# Fitting a helical minibinder to a TM2 domain-containing protein

A site that combines hydrocarbon and charge poses an awkward chemical problem: a binder must cover the nonpolar surface without leaving nearby polar groups stripped of water and short of partners. The target here, a TM2 domain-containing protein from Bacilli, presented such a site, with aliphatic and aromatic side chains lying beside polar and basic ones.

Target sequence, possibly one domain of the full protein: MKVNKIVYIVLALFLGNFGVHRFYAGKNGSGLLHLAFFWTGIPHVIAIISAINTMLFRPADKHGNITF

Starting minibinder, 84 residues: PPPSPSEAKIIFVIITYILQEIAIKLLLPDLREDKEKGLEARIRADGGEGREEQERQKEALLERAKAGAYAWHYYNTAIQIAQL

In silico complex, binder last:
């Protein structure tokens, strides 16, 4: 599934504790894992790392999209 | 005898600790799988060059993710113990 790289990074940084970035990317199972533990703050830490990984290591196509 | 208020707090800290450990054990493999797919896509885009360096960088990031998750876990646990 192709999603906007910048939108994914923003969602992971600000709404990542609830897994919104994972639902946006079509990874509903991962999104549910984030929702299951949102009160711990641990999903937000994981989401920030996902944003950094996306920023540094996921290549965007010429339209700014990345593939999941 | 019924648990005292301090005993109830200790039980709560233990339960919260266990739930945070479970969260880490479920979320880290999910992140690792996602990073492995991203690494494969990056290597294909680069024509297979730099695979070892890209794999080292991905493993370093996963180690930092683990360290960050456990640092938050231990910090939360320490705060709860300090409040007993």
């Amino acid at each position: 599934m192709k999603v906007n790289k910048i939108v994914y990074i923003v969602l992971a940084l600000f709404l990542g504790n609830f897994g919104v970035h994972r639902f946006y990317a079509g990874k509903n199972g991962s999104g549910l894992l984030h929702l299951a533990f949102f009160w711990t703050g641990i999903p937000h830490v994981i989401a920030i790392i996902s944003a950094i990984n996306t920023m540094l290591f996921r290549p965007a196509d010429k339209h700014g999209n990345i593939t999941f | 005898p019924p648990p005292s208020p301090s005993e109830a707090k200790i039980i709560f800290v233990i339960i919260t600790y266990i739930l945070q450990e479970i969260a880490i054990k479920l979320l880290l493999p999910d992140l690792r799988e996602d990073k492995e797919k991203g690494l494969e896509a990056r290597i294909r885009a680069d024509g297979g060059e730099g695979r070892e360096e890209q794999e080292r960088q991905k493993e370093a990031l996963l180690e930092r993710a683990k360290a960050g998750a456990y640092a938050w876990h231990y910090y939360n646990t320490a705060i709860q113990i300090a409040q007993l």

All structures and outcomes here were computed, and none was measured in an experiment.

In the starting model, binder helix 1 ran from the target's nonpolar Phe37 and Ile42 toward its basic Arg22, Lys27 and Arg58. Helix 2 lay against target residues including Ile49, Asn53 and Phe57. Each step mutated the working design, the best binder up to that point, and was judged against it.

## Leu27→Met

Binder Leu27, on helix 1, sat among target Leu33, His34, Ile42, Pro43 and Ile46. In the Leu27→Met variant, the predicted interaction was preserved, and the working design stayed as it was. Methionine kept these neighbours except Ile42, probably because it is flexible and close to leucine in size.

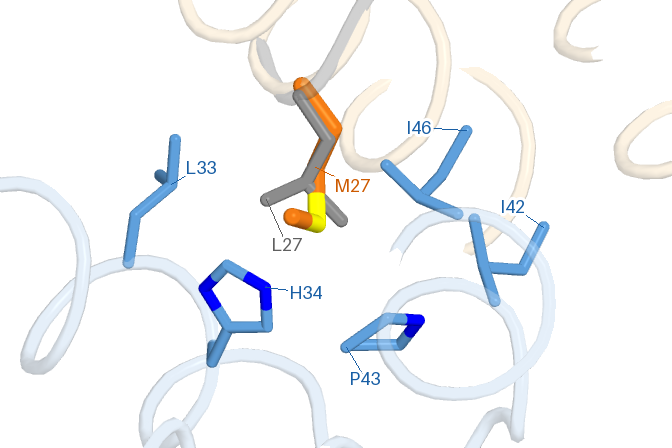
Leu27→Met, with the old side chain in gray, the new one in orange, and target Leu33, His34, Ile42, Pro43 and Ile46 in blue. These views use one predicted model apiece and draw its polar contacts as dashes; the description keeps to bonds found in a majority of the models.

## Ile24→Phe/Gln54→Val

Ile24 on binder helix 1 rested on target Ile42, while Gln54 on helix 2 only grazed target Phe57. In the calculation, the pair appeared to compromise binding and was dropped. The variant could not be placed reliably on the target, and neither mutation could be blamed individually.

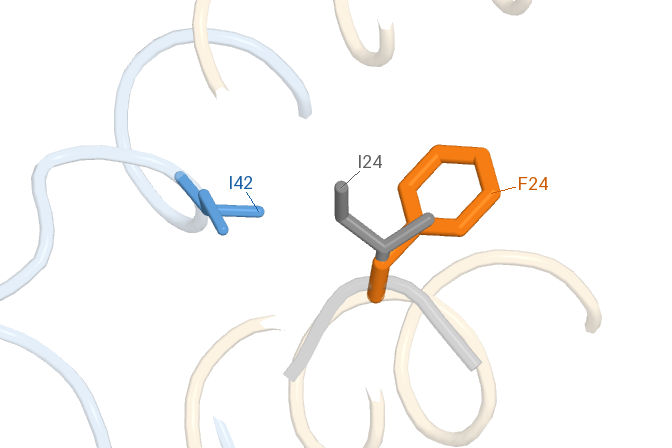
Ile24→Phe beside target Ile42.

## Leu27→Arg

Arginine replaced the binder leucine lying between target Leu33 and Ile46. With Leu27→Arg in place, the binder was predicted to underperform the working design, so leucine stayed. No dependable bound structure emerged, but burying a long, charged side chain among mostly nonpolar neighbours would plausibly be costly.

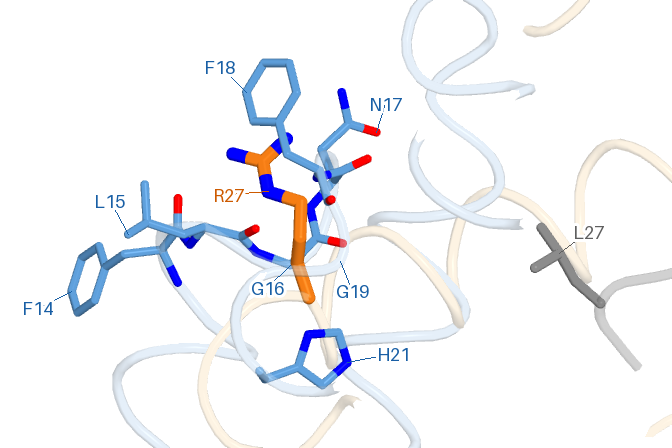
Leu27→Arg, superimposed on the earlier design's pose, with target Phe14, Leu15, Asn17, Phe18 and His21.

## Ala23→Leu

The methyl group of binder Ala23, on helix 1, met target Phe37 and Ile42. According to the model, Ala23→Leu probably lowered affinity, and it was set aside. The variant's position on the target was uncertain. Alanine may have occupied a gap too narrow for leucine, in which case extra hydrocarbon would push the helices apart.

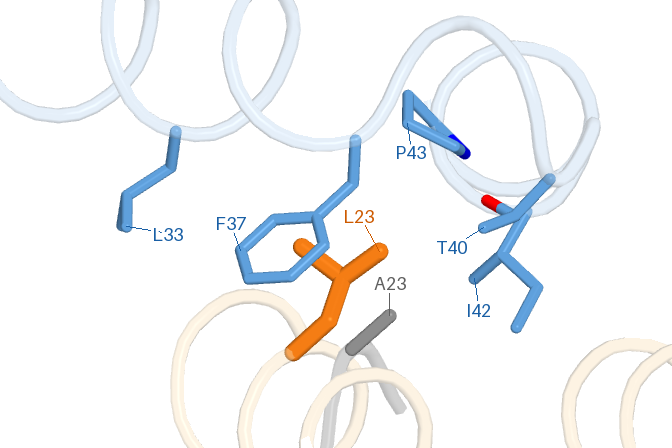
Ala23→Leu with target Leu33, Phe37, Thr40, Ile42 and Pro43.

## Leu27→Trp

This step put an indole ring where binder Leu27 touched target Leu33, His34 and their neighbours. Leu27→Trp was a predicted loss for binding and was not kept. The model gave no trustworthy arrangement of the complex, though a large, rigid ring may simply have exceeded the available space.

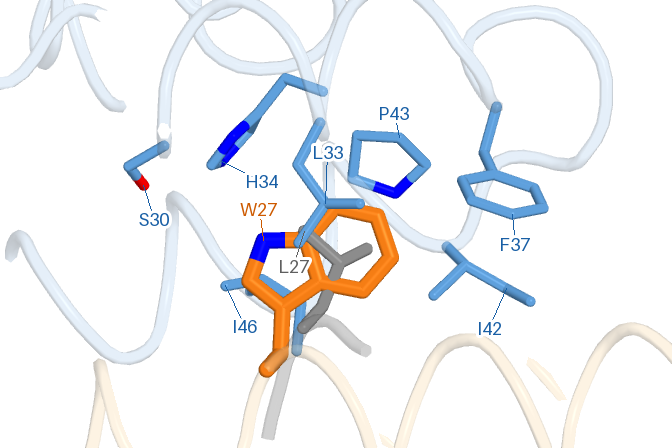
Leu27→Trp among target Leu33, His34, Phe37, Ile42, Pro43 and Ile46.

## Asp34→Asn

Binder Asp34, on helix 1, formed salt bridges with target Arg22 and Arg58. In the Asp34→Asn variant, the computed interaction was weakened, and aspartate was retained. The new contacts could not be established. Because asparagine has nearly the same shape but no charge, the comparison suggested that the carboxylate mattered.

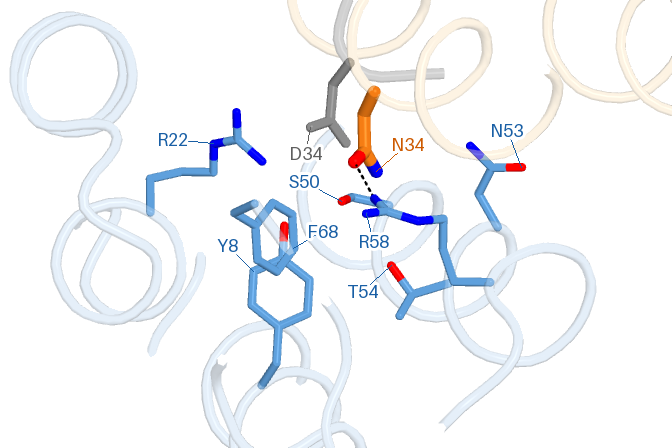
Asp34→Asn with target Arg22, Ser50, Asn53 and Arg58.

## Lys37→Glu

Binder Lys37, on helix 1, lay near target Lys27. In the calculation, Lys37→Glu appeared to boost binding, and the variant became the working design. Glu37 formed a salt bridge with target Lys27, while binder Asp34 gained close contact with target Arg22. Reversing the charge probably helped by exchanging a repulsion for an attraction.

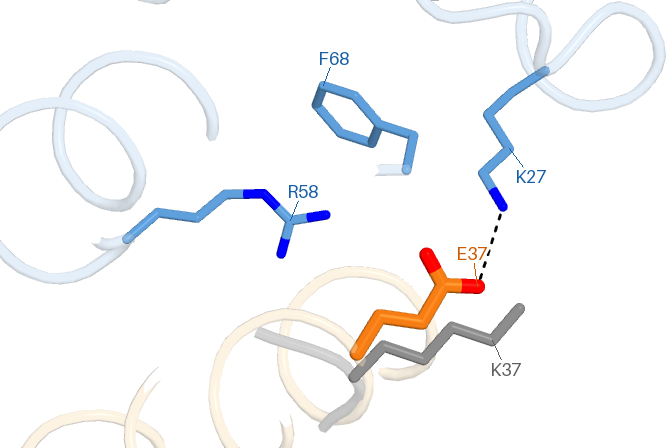
Lys37→Glu with target Lys27, Arg58 and Phe68.

## Asp34→Glu

Besides its salt bridges to target Arg22 and Arg58, binder Asp34 now made a backbone hydrogen bond to the latter. With Asp34→Glu in place, the binder appeared to underperform the working design in the model, and the mutation was discarded. The bound geometry was unresolved. Glutamate keeps the charge but adds a methylene group, so the placement of the carboxylate probably mattered too.

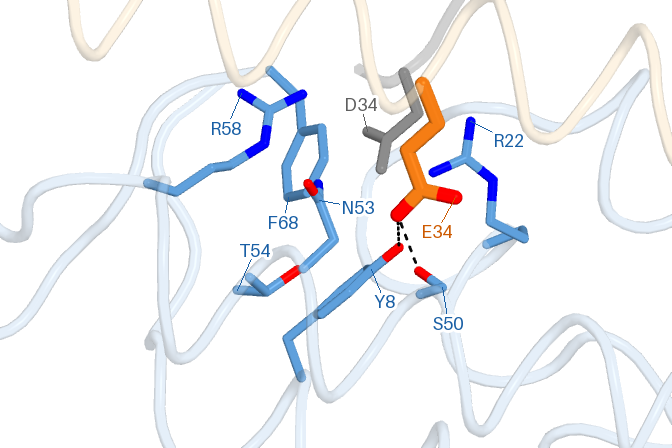
Asp34→Glu with target Arg22, Ser50, Asn53 and Arg58.

## Lys35→Ile

Binder Lys35, on helix 1, had no consistent contact with the target. According to the model, Lys35→Ile probably raised affinity by a large margin, and it joined Glu37 in the working design. Ile35 lay against target Asn53. A compact nonpolar group may have settled there better than a mobile lysine near a basic surface, although the new contact alone hardly explained so large a gain.

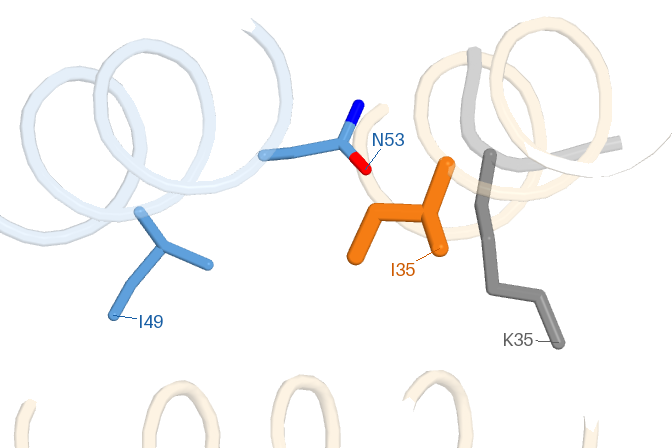
Lys35→Ile beside target Ile49 and Asn53.

## Gly38→Asn

Binder Gly38, on helix 1, made only glancing contact with target Phe57 and Arg58. Gly38→Asn was a large predicted loss for binding, so glycine remained. Asn38 touched target Asn53 and hydrogen-bonded to target Arg58, but binder Asp34 lost its salt bridge and backbone hydrogen bond to that arginine. The added side chain seemed to have displaced interactions worth more than its own.

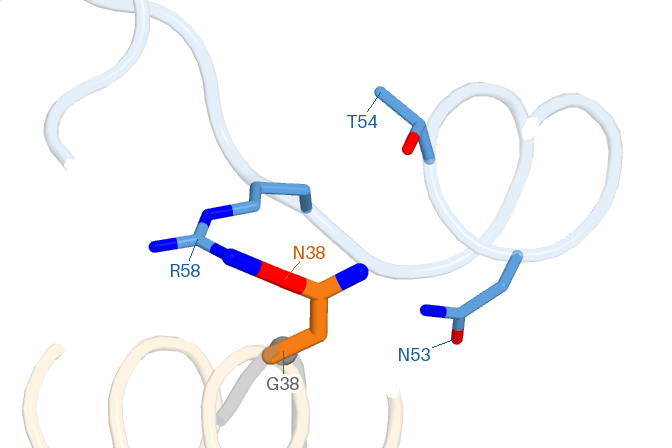
Gly38→Asn with target Asn53, Thr54 and Arg58.

## Leu27→Gln

A neutral amide replaced binder Leu27 in its cluster of target Leu33, His34, Ile42, Pro43 and Ile46. In the Leu27→Gln variant, the modelled interaction was preserved, and the working design was unchanged. Gln27 still met target Leu33, Pro43 and Ile46. Taken with methionine, arginine and tryptophan, this suggested that moderate size and lack of charge mattered more than strict hydrophobicity.

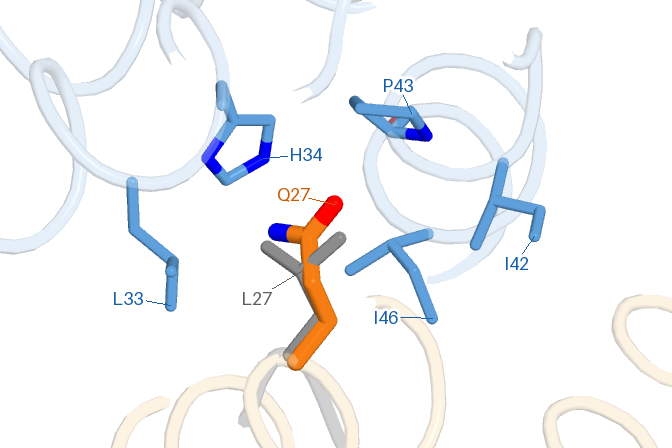
Leu27→Gln among target Leu33, His34, Ile42, Pro43 and Ile46.

## Ala45→Leu

Binder Ala45, on helix 1, rested against Pro59 in a target loop. In the calculation, Ala45→Leu appeared to be neutral and was not adopted. Leucine touched the same proline and found no other partner, so its extra carbons probably covered little additional surface.

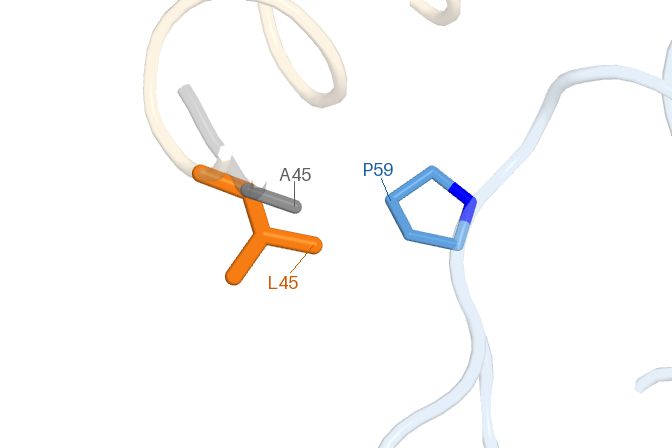
Ala45→Leu beside target Pro59.

## Ile24→Trp/Ile35→Asn

Binder Ile24 contacted target Ile42, and binder Ile35 contacted target Asn53. With Ile24→Trp/Ile35→Asn in place, the binder was predicted to fall far short of the working design, and both isoleucines stayed.

Trp24 reached target Ile46 as well as Ile42, Asn35 hydrogen-bonded to target Asn53, and binder Gln54 met target Phe57. However, binder Asp30 and Leu61 lost touch with target Leu33 and Phe57, respectively, and binder Trp72 lost its hydrogen bond to the backbone of target Thr40. Removing the previously favorable Ile35 could have contributed, as could a shift imposed by the new ring, but the effects were not separable.

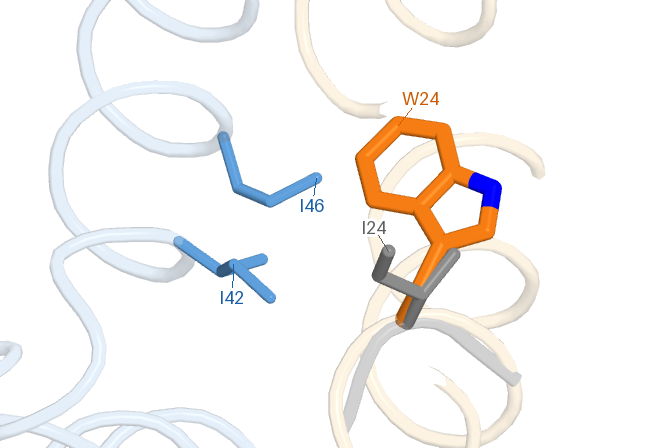
Ile24→Trp with target Ile42 and Ile46.

## Ala45→Ile

A β-branched side chain replaced binder Ala45 next to target Pro59. According to the model, Ala45→Ile probably did not alter affinity, and alanine was kept. Like leucine, isoleucine met only the proline, as would be expected at an open edge of the interface with room to spare.

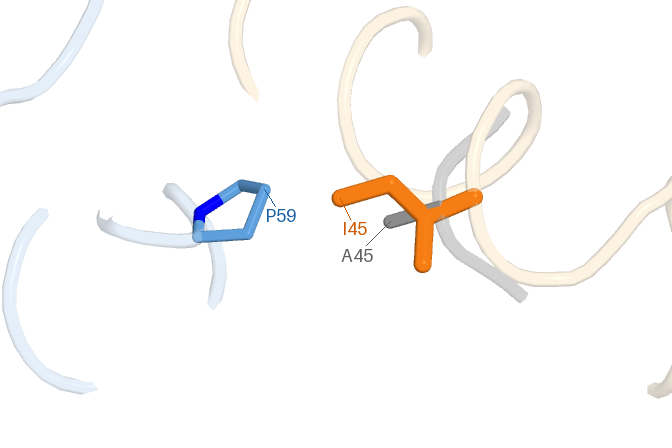
Ala45→Ile beside target Pro59.

## Leu26→Arg/His73→Arg

Leu26 on binder helix 1 lay against target Leu33 and Phe37, while His73 on helix 2 brushed target Ile42. The pair was computed to be binding-neutral and was not carried forward. Arg26 retained only the Leu33 contact, and Arg73 had no persistent partner. Both positions may have been exposed enough to leave the charges in water.

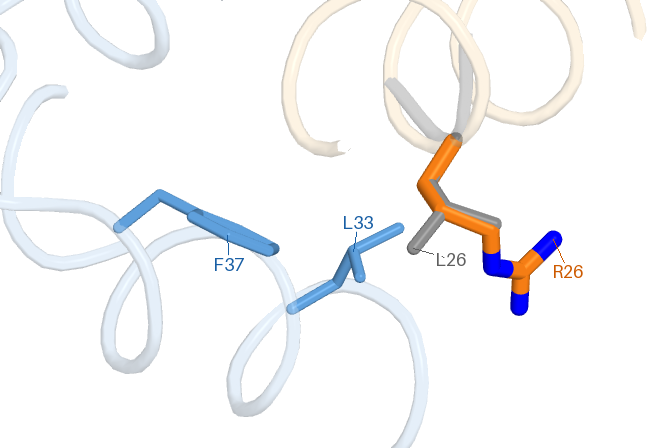
Leu26→Arg with target Leu33 and Phe37.

## Gly38→Tyr

An aromatic side chain was introduced where binder Gly38 skimmed target Phe57 and Arg58. In the Gly38→Tyr variant, the predicted interaction was weakened, and the mutation was dropped. Tyr38 leaned on those residues and hydrogen-bonded to the backbone of Phe57. Meanwhile, binder Asp34 lost its close packing with target Arg22 and its hydrogen bonds to target Ser50 and Arg58. As with asparagine, filling this space apparently disturbed the neighbouring polar network.

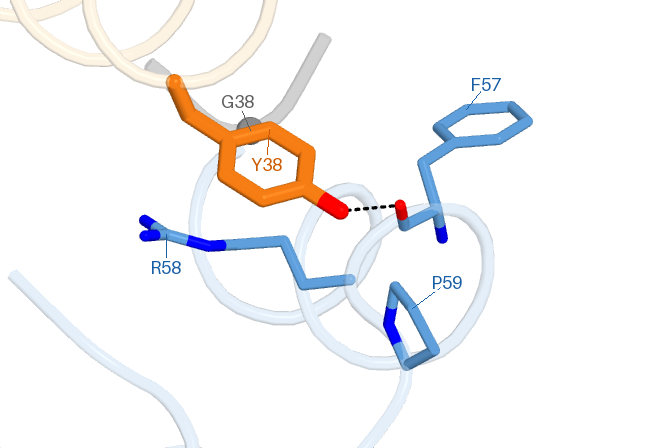
Gly38→Tyr with target Phe57, Arg58 and Pro59.

## Leu61→Phe

Binder Leu61, on helix 2, nestled against target Ile49, Asn53 and Phe57. In the calculation, Leu61→Phe appeared to compromise binding, so leucine was retained. The ring kept target Ile49 and Asn53 but exchanged Phe57 for Ile52. A flat ring may have fitted less well, although this exchange did not clearly account for the loss.

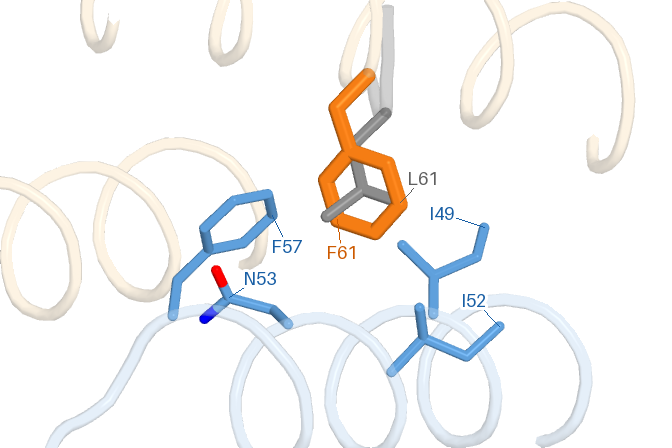
Leu61→Phe with target Ile49, Ile52, Asn53 and Phe57.

## Leu27→Ile/Asp34→Ser

Binder Leu27 occupied the cluster around target Pro43, while binder Asp34 engaged target Arg22, Ser50 and Arg58. With Leu27→Ile/Asp34→Ser in place, the binder was predicted to underperform the working design, and neither mutation was kept.

Ile27 held leucine's contacts except target Ile42, but Ser34 retained only the backbone hydrogen bond to target Arg58. Binder Asp30 also parted from target Leu33. The missing salt bridges were a plausible cause, given the earlier results at position 34, but a cost from isoleucine could not be excluded.

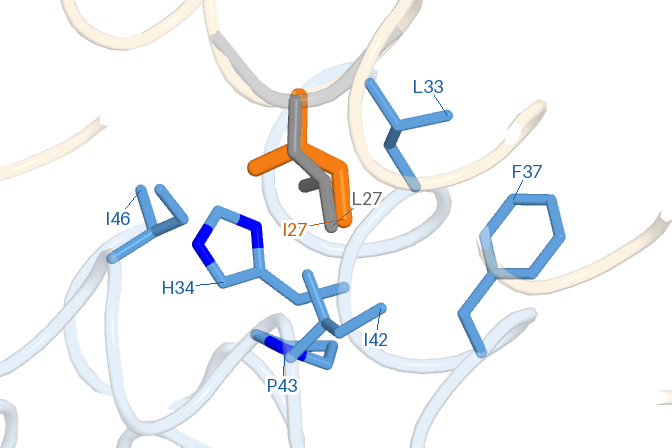
Leu27→Ile among target Leu33, His34, Phe37, Ile42, Pro43 and Ile46.

## Gln54→Tyr/Trp72→Val

On binder helix 2, Gln54 had no lasting target contact, whereas Trp72 covered target Gly41 and Ile42 and hydrogen-bonded to the backbone of target Thr40. According to the model, Gln54→Tyr/Trp72→Val probably boosted affinity, and both mutations entered the working design.

Tyr54 lay against target Phe57, and Val72 kept only the Ile42 contact. Binder Thr16 and Leu61 gained contacts with target Trp39 and Ile52, respectively, while binder Leu26 lost target Phe37 and binder Leu27 lost target Ile42. Aromatic packing, a resettling of the helices around the smaller valine, or both could have helped. Neither mutation was tested alone.

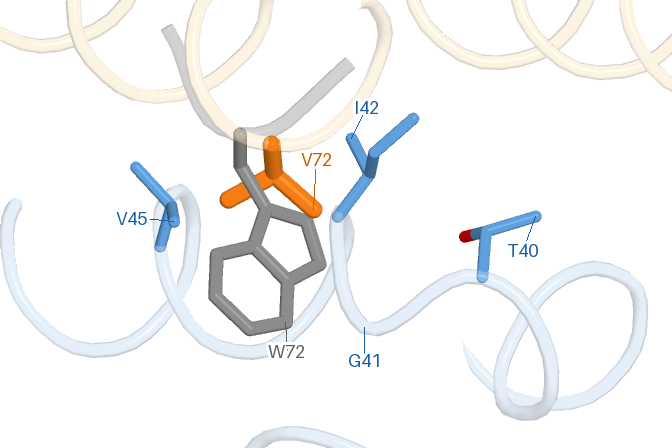
Trp72→Val with target Thr40, Gly41, Ile42 and Val45.

## The resulting design

The best design overall carried Lys35→Ile/Lys37→Glu/Gln54→Tyr/Trp72→Val. It was predicted to bind far better than the starting design, and its interface was modelled with confidence.

Final sequence: PPPSPSEAKIIFVIITYILQEIAIKLLLPDLREDIEEGLEARIRADGGEGREEYERQKEALLERAKAGAYAVHYYNTAIQIAQL

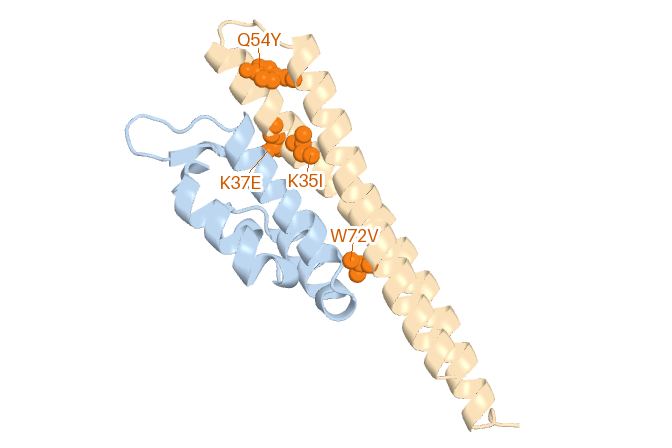
The whole final complex, with the target in pale blue, the binder in pale orange and the side chains that differ from the start as orange spheres.

## What this target wants from a binder

At the target's basic patch, the predictions favored well-placed acidic side chains: binder Asp34 against target Arg22 and Arg58, and binder Glu37 against target Lys27 and, in the final model, Arg58. Neutralizing or lengthening Asp34 was unfavorable. Nearby, they favored isoleucine over lysine at binder position 35, and glycine at position 38, where both larger residues made contacts at the expense of Asp34.

On the nonpolar surface, the predictions favored fit over bulk. Binder position 23 did better with alanine than leucine, and position 61 with leucine than phenylalanine. Position 27 accepted the medium-sized, uncharged leucine, methionine and glutamine, but not arginine or tryptophan. Tyr54 and Val72 were favored as a pair. Aromatic residues at position 24 appeared only in unfavorable pairs, leaving isoleucine the supported choice, while positions 26, 45 and 73 tolerated the changes tried without benefit.

The predictions therefore argued against a positive charge facing target Lys27, extra bulk where the helices already met closely, and any new contact that disturbed the network around binder Asp34.